Side-chain swaps in a minibinder against a Lysinibacillus protein

Our target comes from a Lysinibacillus phage integrase SAM-like domain-containing protein: MTLHDYLDFWMKEYVDLKLEPNTYYNYESTIRNHIAPHLGKYKVKSLTPHVTQQFINLKTREGYARQSLSIIIGILSKALNHAVYPYKYIKENPIHYVELMKDKKRKPTREELKIQPKDI

Our starting design is a 94-residue minibinder: SEDEEYAAELEEKFERYAELTENGNIVEATNVLAEVLPDDVFDSYADRIQGDEGLLPDDFTAEEAFSALAEALEAEGATEEARLFLSFLARYLQ

Structure prediction before any mutation:
Amino acid sequence: MTLHDYLDFWMKEYVDLKLEPNTYYNYESTIRNHIAPHLGKYKVKSLTPHVTQQFINLKTREGYARQSLSIIIGILSKALNHAVYPYKYIKENPIHYVELMKDKKRKPTREELKIQPKDI
Amino acid sequence: SEDEEYAAELEEKFERYAELTENGNIVEATNVLAEVLPDDVFDSYADRIQGDEGLLPDDFTAEEAFSALAEALEAEGATEEARLFLSFLARYLQ
Repeated sequence: MTLHDYLDFWMKEYVDLKLEPNTYYNYESTIRNHIAPHLGKYKVKSLTPHVTQQFINLKTREGYARQSLSIIIGILSKALNHAVYPYKYIKENPIHYVELMKDKKRKPTREELKIQPKDI
Repeated sequence: SEDEEYAAELEEKFERYAELTENGNIVEATNVLAEVLPDDVFDSYADRIQGDEGLLPDDFTAEEAFSALAEALEAEGATEEARLFLSFLARYLQ
């Protein structure tokens, strides 16, 4: 079961039935434009913290602010929580270990720009 | 003038934000604001639209987004960008 197939199932079985129409539309738009293009081909069981962190890093490089990424991650995390229970497709939610990058508008420190710890 | 050109560019960004918001594309709408609003104003807006665990509240509407923006602009809005956005929003909601 790919993530794309799981999210279609989740949208039909949970979001459409339990949440308001505006919520359904917001989730559908976010899945179609941001989640499925990059993660949709992965098997749900193959979504590791590493894969999910790489996805966030990619969206950050595309210029998405931390708060915009938080919306994307919130939807994905909720869907994956349900994949753990009640649907039992996975044992744990890999998103619980993900760290968001700081907002690009914040000035980076000299340490963040110039010197990485391993290079010193 | 240069001031009129800058204000026109900001108004174009506001119109894009409003269009995205009404179409339910909140991720892109939020990112437009992140590009143009001061950090304090943007962080206030982001906090006001965020529900539990990073999610938007259930039944999140364009009216709720615009209300959150107005509140953030009024609470934190000392900059030219914030003042212009408040005027754009006020005209839009008439």

The site is mostly helical. The binder's second helix sits against target H34, Y64 and I71, its third helix meets target Q67 and S70, and the following loop reaches target I75, K78 and the stretch around E20. All the structures and binding effects I describe are predictions, not experimental findings. Each design makes swaps in the running best binder, initially the starting one.

I26L/N31D is likely, relative to the running best, very detrimental to binding. Binder N31 originally rests on target Y64 and hydrogen-bonds to the backbone of target A65, while binder I26 only grazes the site. The variant has no reliable placement. Aspartate loses asparagine's side-chain donor, which may matter, but I can't separate the swaps.

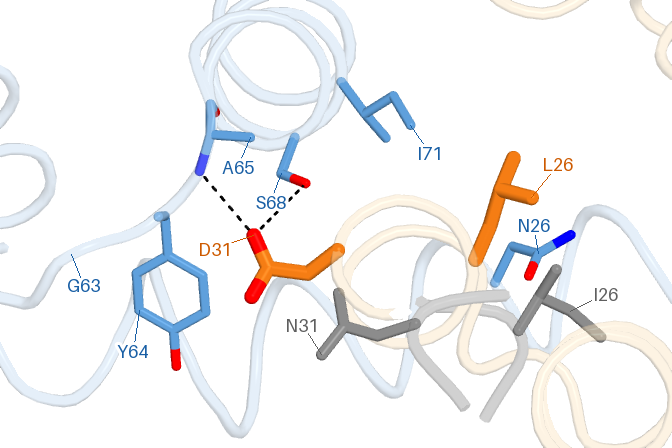
I26L/N31D, with old side chains gray, new ones orange, and target residues including N26, Y64 and A65 blue. These views use one predicted model apiece and draw its polar contacts as dashes; a bond that most other predictions lack is treated as absent in the text.

I'd call V27G/D58L a heavy loser for predicted binding. Binder V27 nestles among target T30, H34, Y64, I71 and I72, and binder D58 hydrogen-bonds to target E20 and T23. No convincing complex remains, perhaps because glycine empties that pocket and loosens the helix.

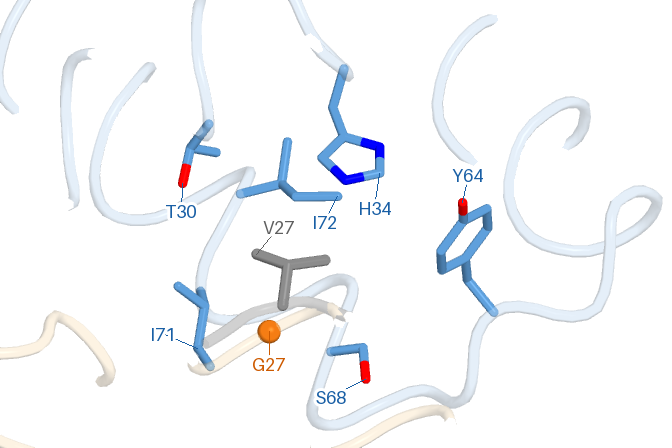
V27G, overlaid on the earlier pose, among target H34, Y64 and I71.

Swapped into the running best, V36E/E53Q leaves predicted binding about the same. Binder position 36 picks up a glancing contact with target K107, and position 53 drops one with target G74. Both seem peripheral, and neither swap is kept.

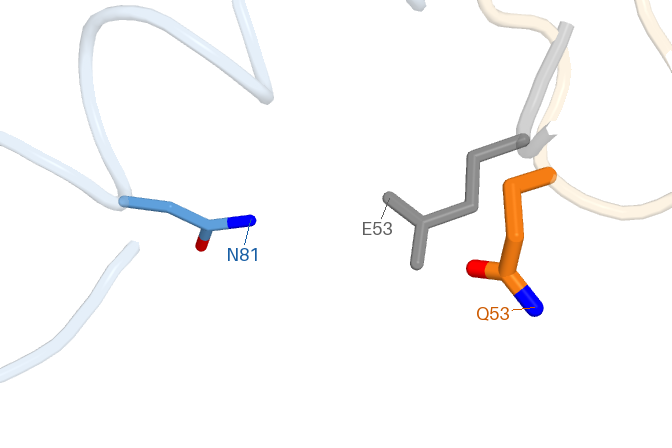
E53Q near target N81.

When V27S/L55N is applied, contact with the target should weaken sharply. Binder L55 lies against target G74, I75 and K78, so both swaps put polar groups where hydrocarbon was packed. That plausibly explains why the binder finds no clear seat.

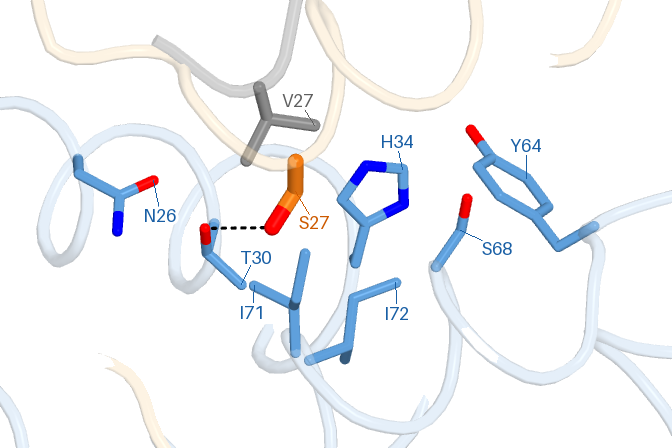
V27S among target T30, H34 and I72.

N25S/F60V: a much worse binder, by prediction. These binder loop residues only brush the target, N25 at S29 and N33, and F60 at N22, T23 and N26. Such light contacts don't explain why the docking becomes uncertain.

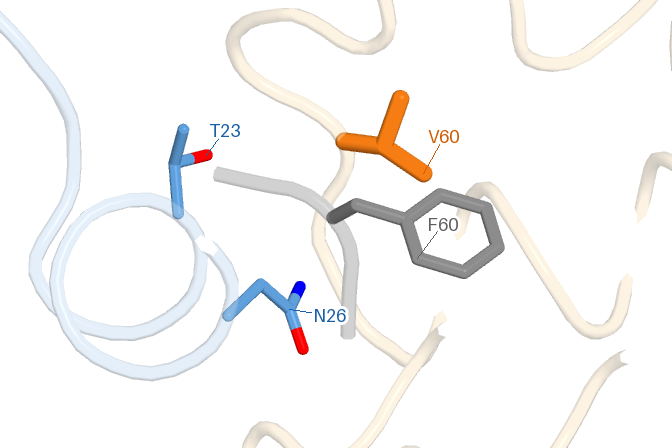
F60V beside target T23 and N26.

Against the running best, D43A/L55H likely loses badly on binding. Alanine cannot make binder D43's hydrogen bond to target Q67, and histidine brings a polar ring where leucine met target I75. Either might account for the poorly defined complex.

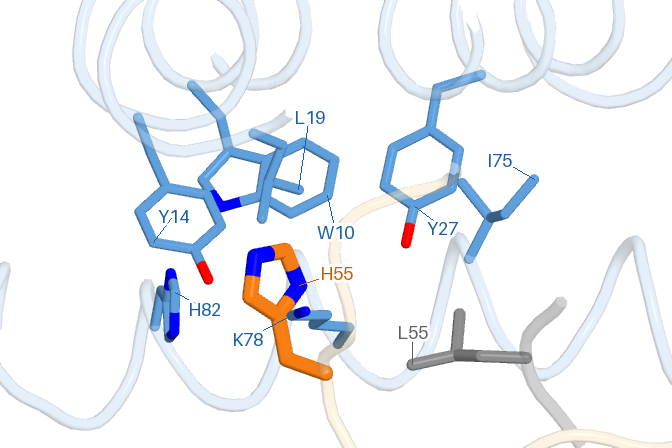
L55H on the earlier pose, near target Y27, I75 and K78.

V27T is likely very detrimental to binding. Threonine has nearly valine's shape, with a hydroxyl replacing a methyl, yet this alone leaves the binder without a dependable position. I infer that the pocket by target I71 and I72 penalizes a buried polar group.

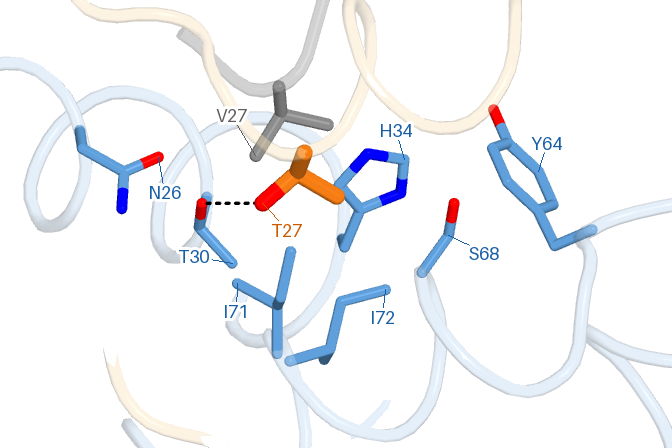
V27T among target H34, I71 and I72.

I'd call D58R roughly neutral for predicted binding. Arginine removes a like-charge pairing with target E20, but gives up aspartate's hydrogen bonds and only skims target T23. The binder shifts, and its L55 leaves target K78. Gains and losses may cancel, and the starting design stays.

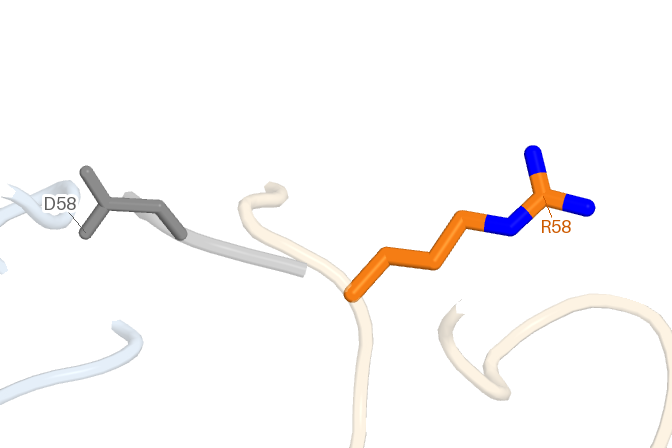
D58R, with the old binder overlaid on the new pose.

Swapped into the running best, N25Y/L56M is expected to impair binding severely. Binder N25 sits lightly by target S29 and N33, and binder L56 by target N26. Afterward there is no trustworthy arrangement, and the contacts offer little explanation.

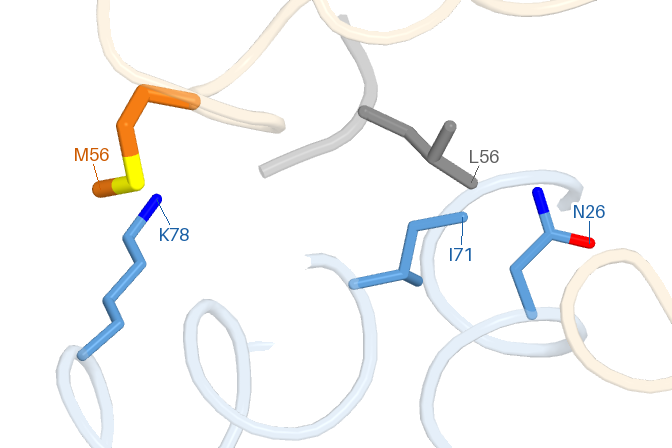
L56M on the earlier pose, near target N26, I71 and K78.

When N31V/D58K is applied, binding should weaken greatly. Valine has no side-chain donor for the backbone of target A65, and lysine replaces the aspartate bonded to target E20 and T23. Since arginine is tolerated at binder position 58, I suspect N31V in the loss of a defined fit, though it isn't tested alone.

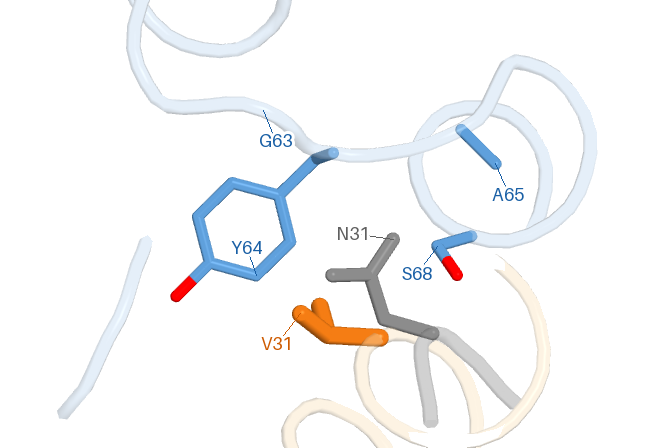
N31V on the earlier pose, beside target Y64, A65 and S68.

A34K: a worse binder, as modelled. Lysine presses on target A65, which alanine hardly reached. Binder Y6 and E80 also gain contacts with target R110, and binder D39 with target K107. Added contacts don't explain a loss, though a positive charge may be unwelcome near this basic stretch.

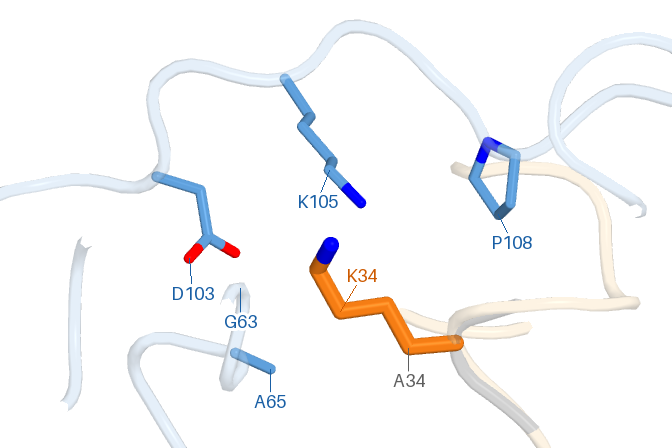
A34K near target A65, K105 and P108, with the old binder on the new pose.

Against the running best, I26N/T30V likely loses by a wide margin. Both binder residues sit on the second helix, at the fringe of target I71. One turns polar, the other loses its hydroxyl, and the placement becomes unreliable. Their faint contacts don't tell us which matters.

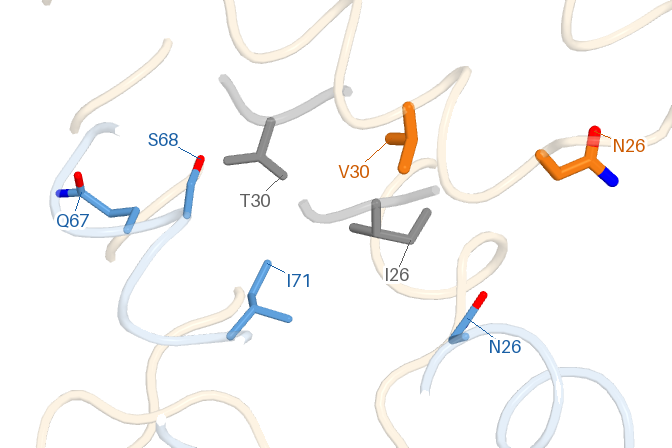
I26N/T30V on the earlier pose, near target N26, Q67 and I71.

G24S/V27W is likely highly detrimental to binding. Binder G24 just brushes target Y25, N26 and S29, while binder V27 occupies the pocket. Tryptophan is probably too large there, although serine could share the blame for the unresolved complex.

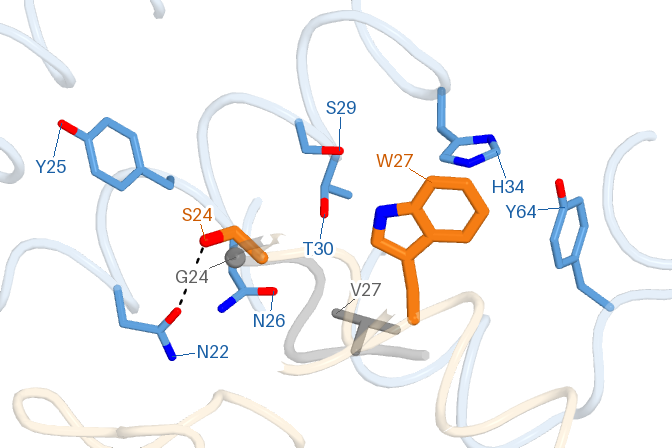
G24S/V27W near target Y25, S29, H34 and Y64.

I'd call G24N/L55V a winner for predicted binding. Asparagine now rests against target Y25, which glycine scarcely met. Valine keeps leucine's contact with target G74 but not I75 or K78, and binder D43 loses its hydrogen bond to target Q67. The new packing may outweigh those losses, but neither swap is isolated. Both enter the running best.

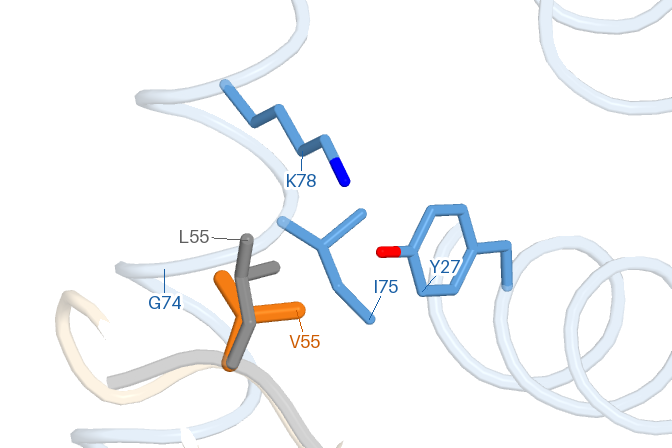
L55V beside target G74, I75 and K78.

Swapped into this new running best, V27Y/G54L is predicted to impair binding drastically. Tyrosine may overfill valine's pocket, and leucine adds bulk where the binder's loop glycine passes target S70 and I71. No credible docking emerges.

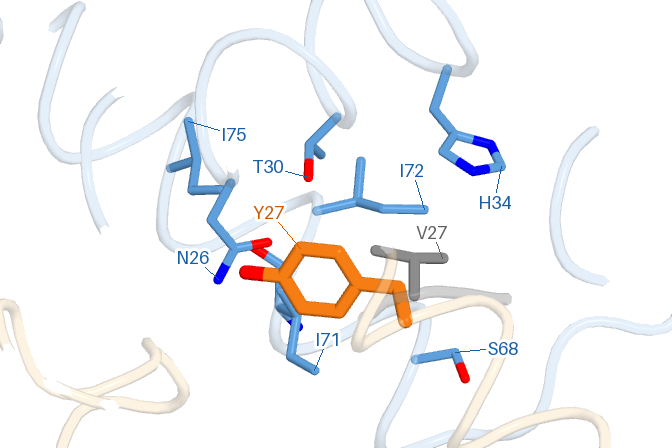
V27Y on the earlier pose, among target H34, I71 and I75.

When V27N is applied, contact with the target should weaken markedly. Valine's packing against target H34, Y64, I71 and I72 gives way to an uncertain placement. As with threonine, polarity appears to suit this pocket poorly.

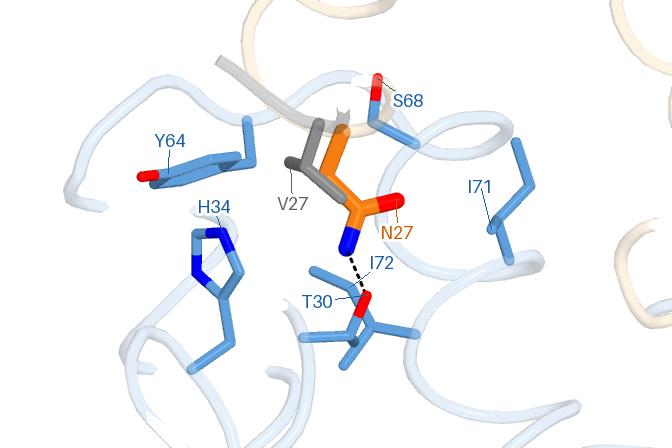
V27N among target H34, Y64 and I72.

E28W/T61L: a far worse binder, in the prediction. Binder E28 leans on and hydrogen-bonds to target Y64, whereas binder T61 hardly meets target N22. Trading the carboxylate for a bulky ring could be why no clear complex forms, but the loop swap may contribute.

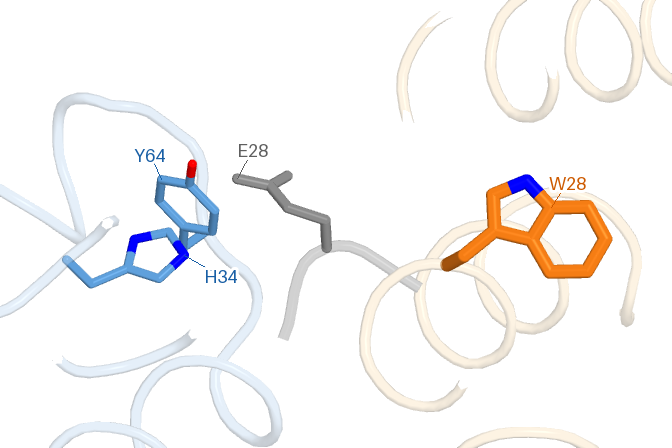
E28W on the earlier pose, beside target H34 and Y64.

Against the running best, A46V/E76N likely wins on binding by a wide margin. Valine, like alanine, lies on target Q67, perhaps more snugly, while binder position 76 makes no lasting contact either way. Binder N24 gains hydrogen bonds to target N26 and S29, although binder V27 and D58 lose theirs to target S68 and E20, and binder T30 leaves target Q67. Credit goes to the pair, and both carry forward.

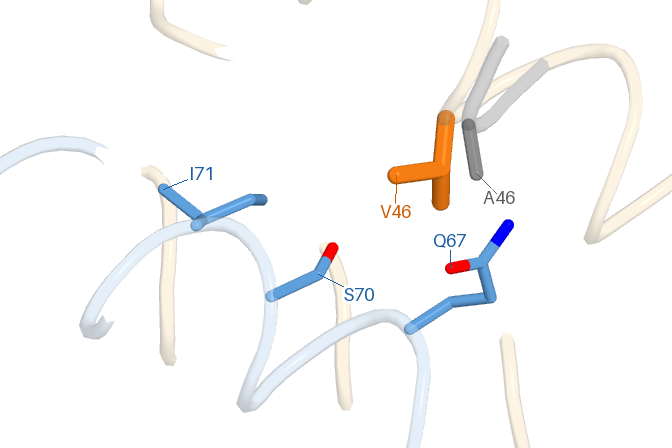
A46V near target Q67, S70 and I71, with the old binder on the new pose.

F42L is likely, relative to the running best, beneficial for binding. Leucine keeps phenylalanine's contact with target Q67 and releases target A65. Binder N24, I26 and T30 gain packing on target N22, I71 and Q67 respectively, with that threonine leaving target S68. The smaller side chain may let the helices settle better, and it is kept.

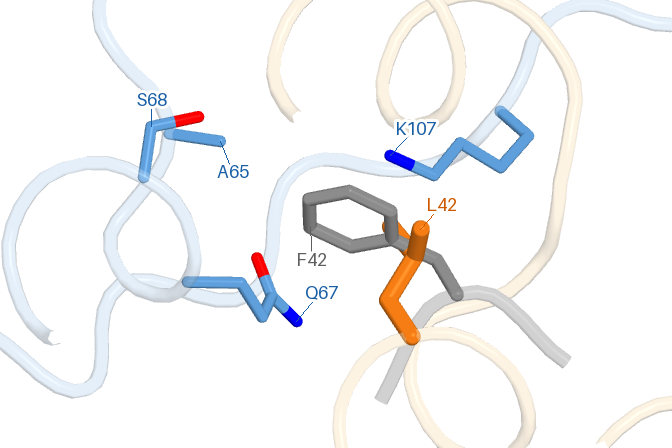
F42L beside target A65, Q67 and K107.

The overall best carries G24N/F42L/A46V/L55V/E76N and is predicted to bind far better than the start, with a confidently modelled interface: SEDEEYAAELEEKFERYAELTENNNIVEATNVLAEVLPDDVLDSYVDRIQGDEGVLPDDFTAEEAFSALAEALEANGATEEARLFLSFLARYLQ

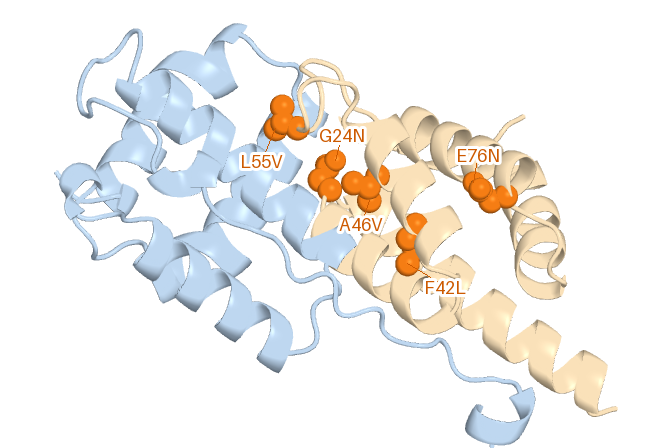
The final complex, with the target pale blue, the binder pale orange and the swapped side chains as orange spheres.

So what does this target want? The predictions favor a compact hydrophobic valine at binder position 27, seated among target H34, Y64, I71 and I72. Beside it, they favor hydrogen-bonding side chains: binder E28 for target Y64, and binder N31 for target S68 and the nearby backbone. Around target Q67, they favor modest aliphatic residues, leucine at binder position 42 and, tested only alongside E76N, valine at 46.

In the binder's loops, they favor N24 against target Y25 and N26, together with an aliphatic residue at 55 against target G74 and I75. The best design also pairs acidic residues with target R66, K78, K107, R110 and K114, though those salt bridges aren't individually tested. The predictions argue most directly against polar groups at binder position 27 and lysine at 34. On evidence from paired swaps only, they also discourage glycine or aromatics at 27, tryptophan at 28, losing the amide at 31, and polar side chains at 55.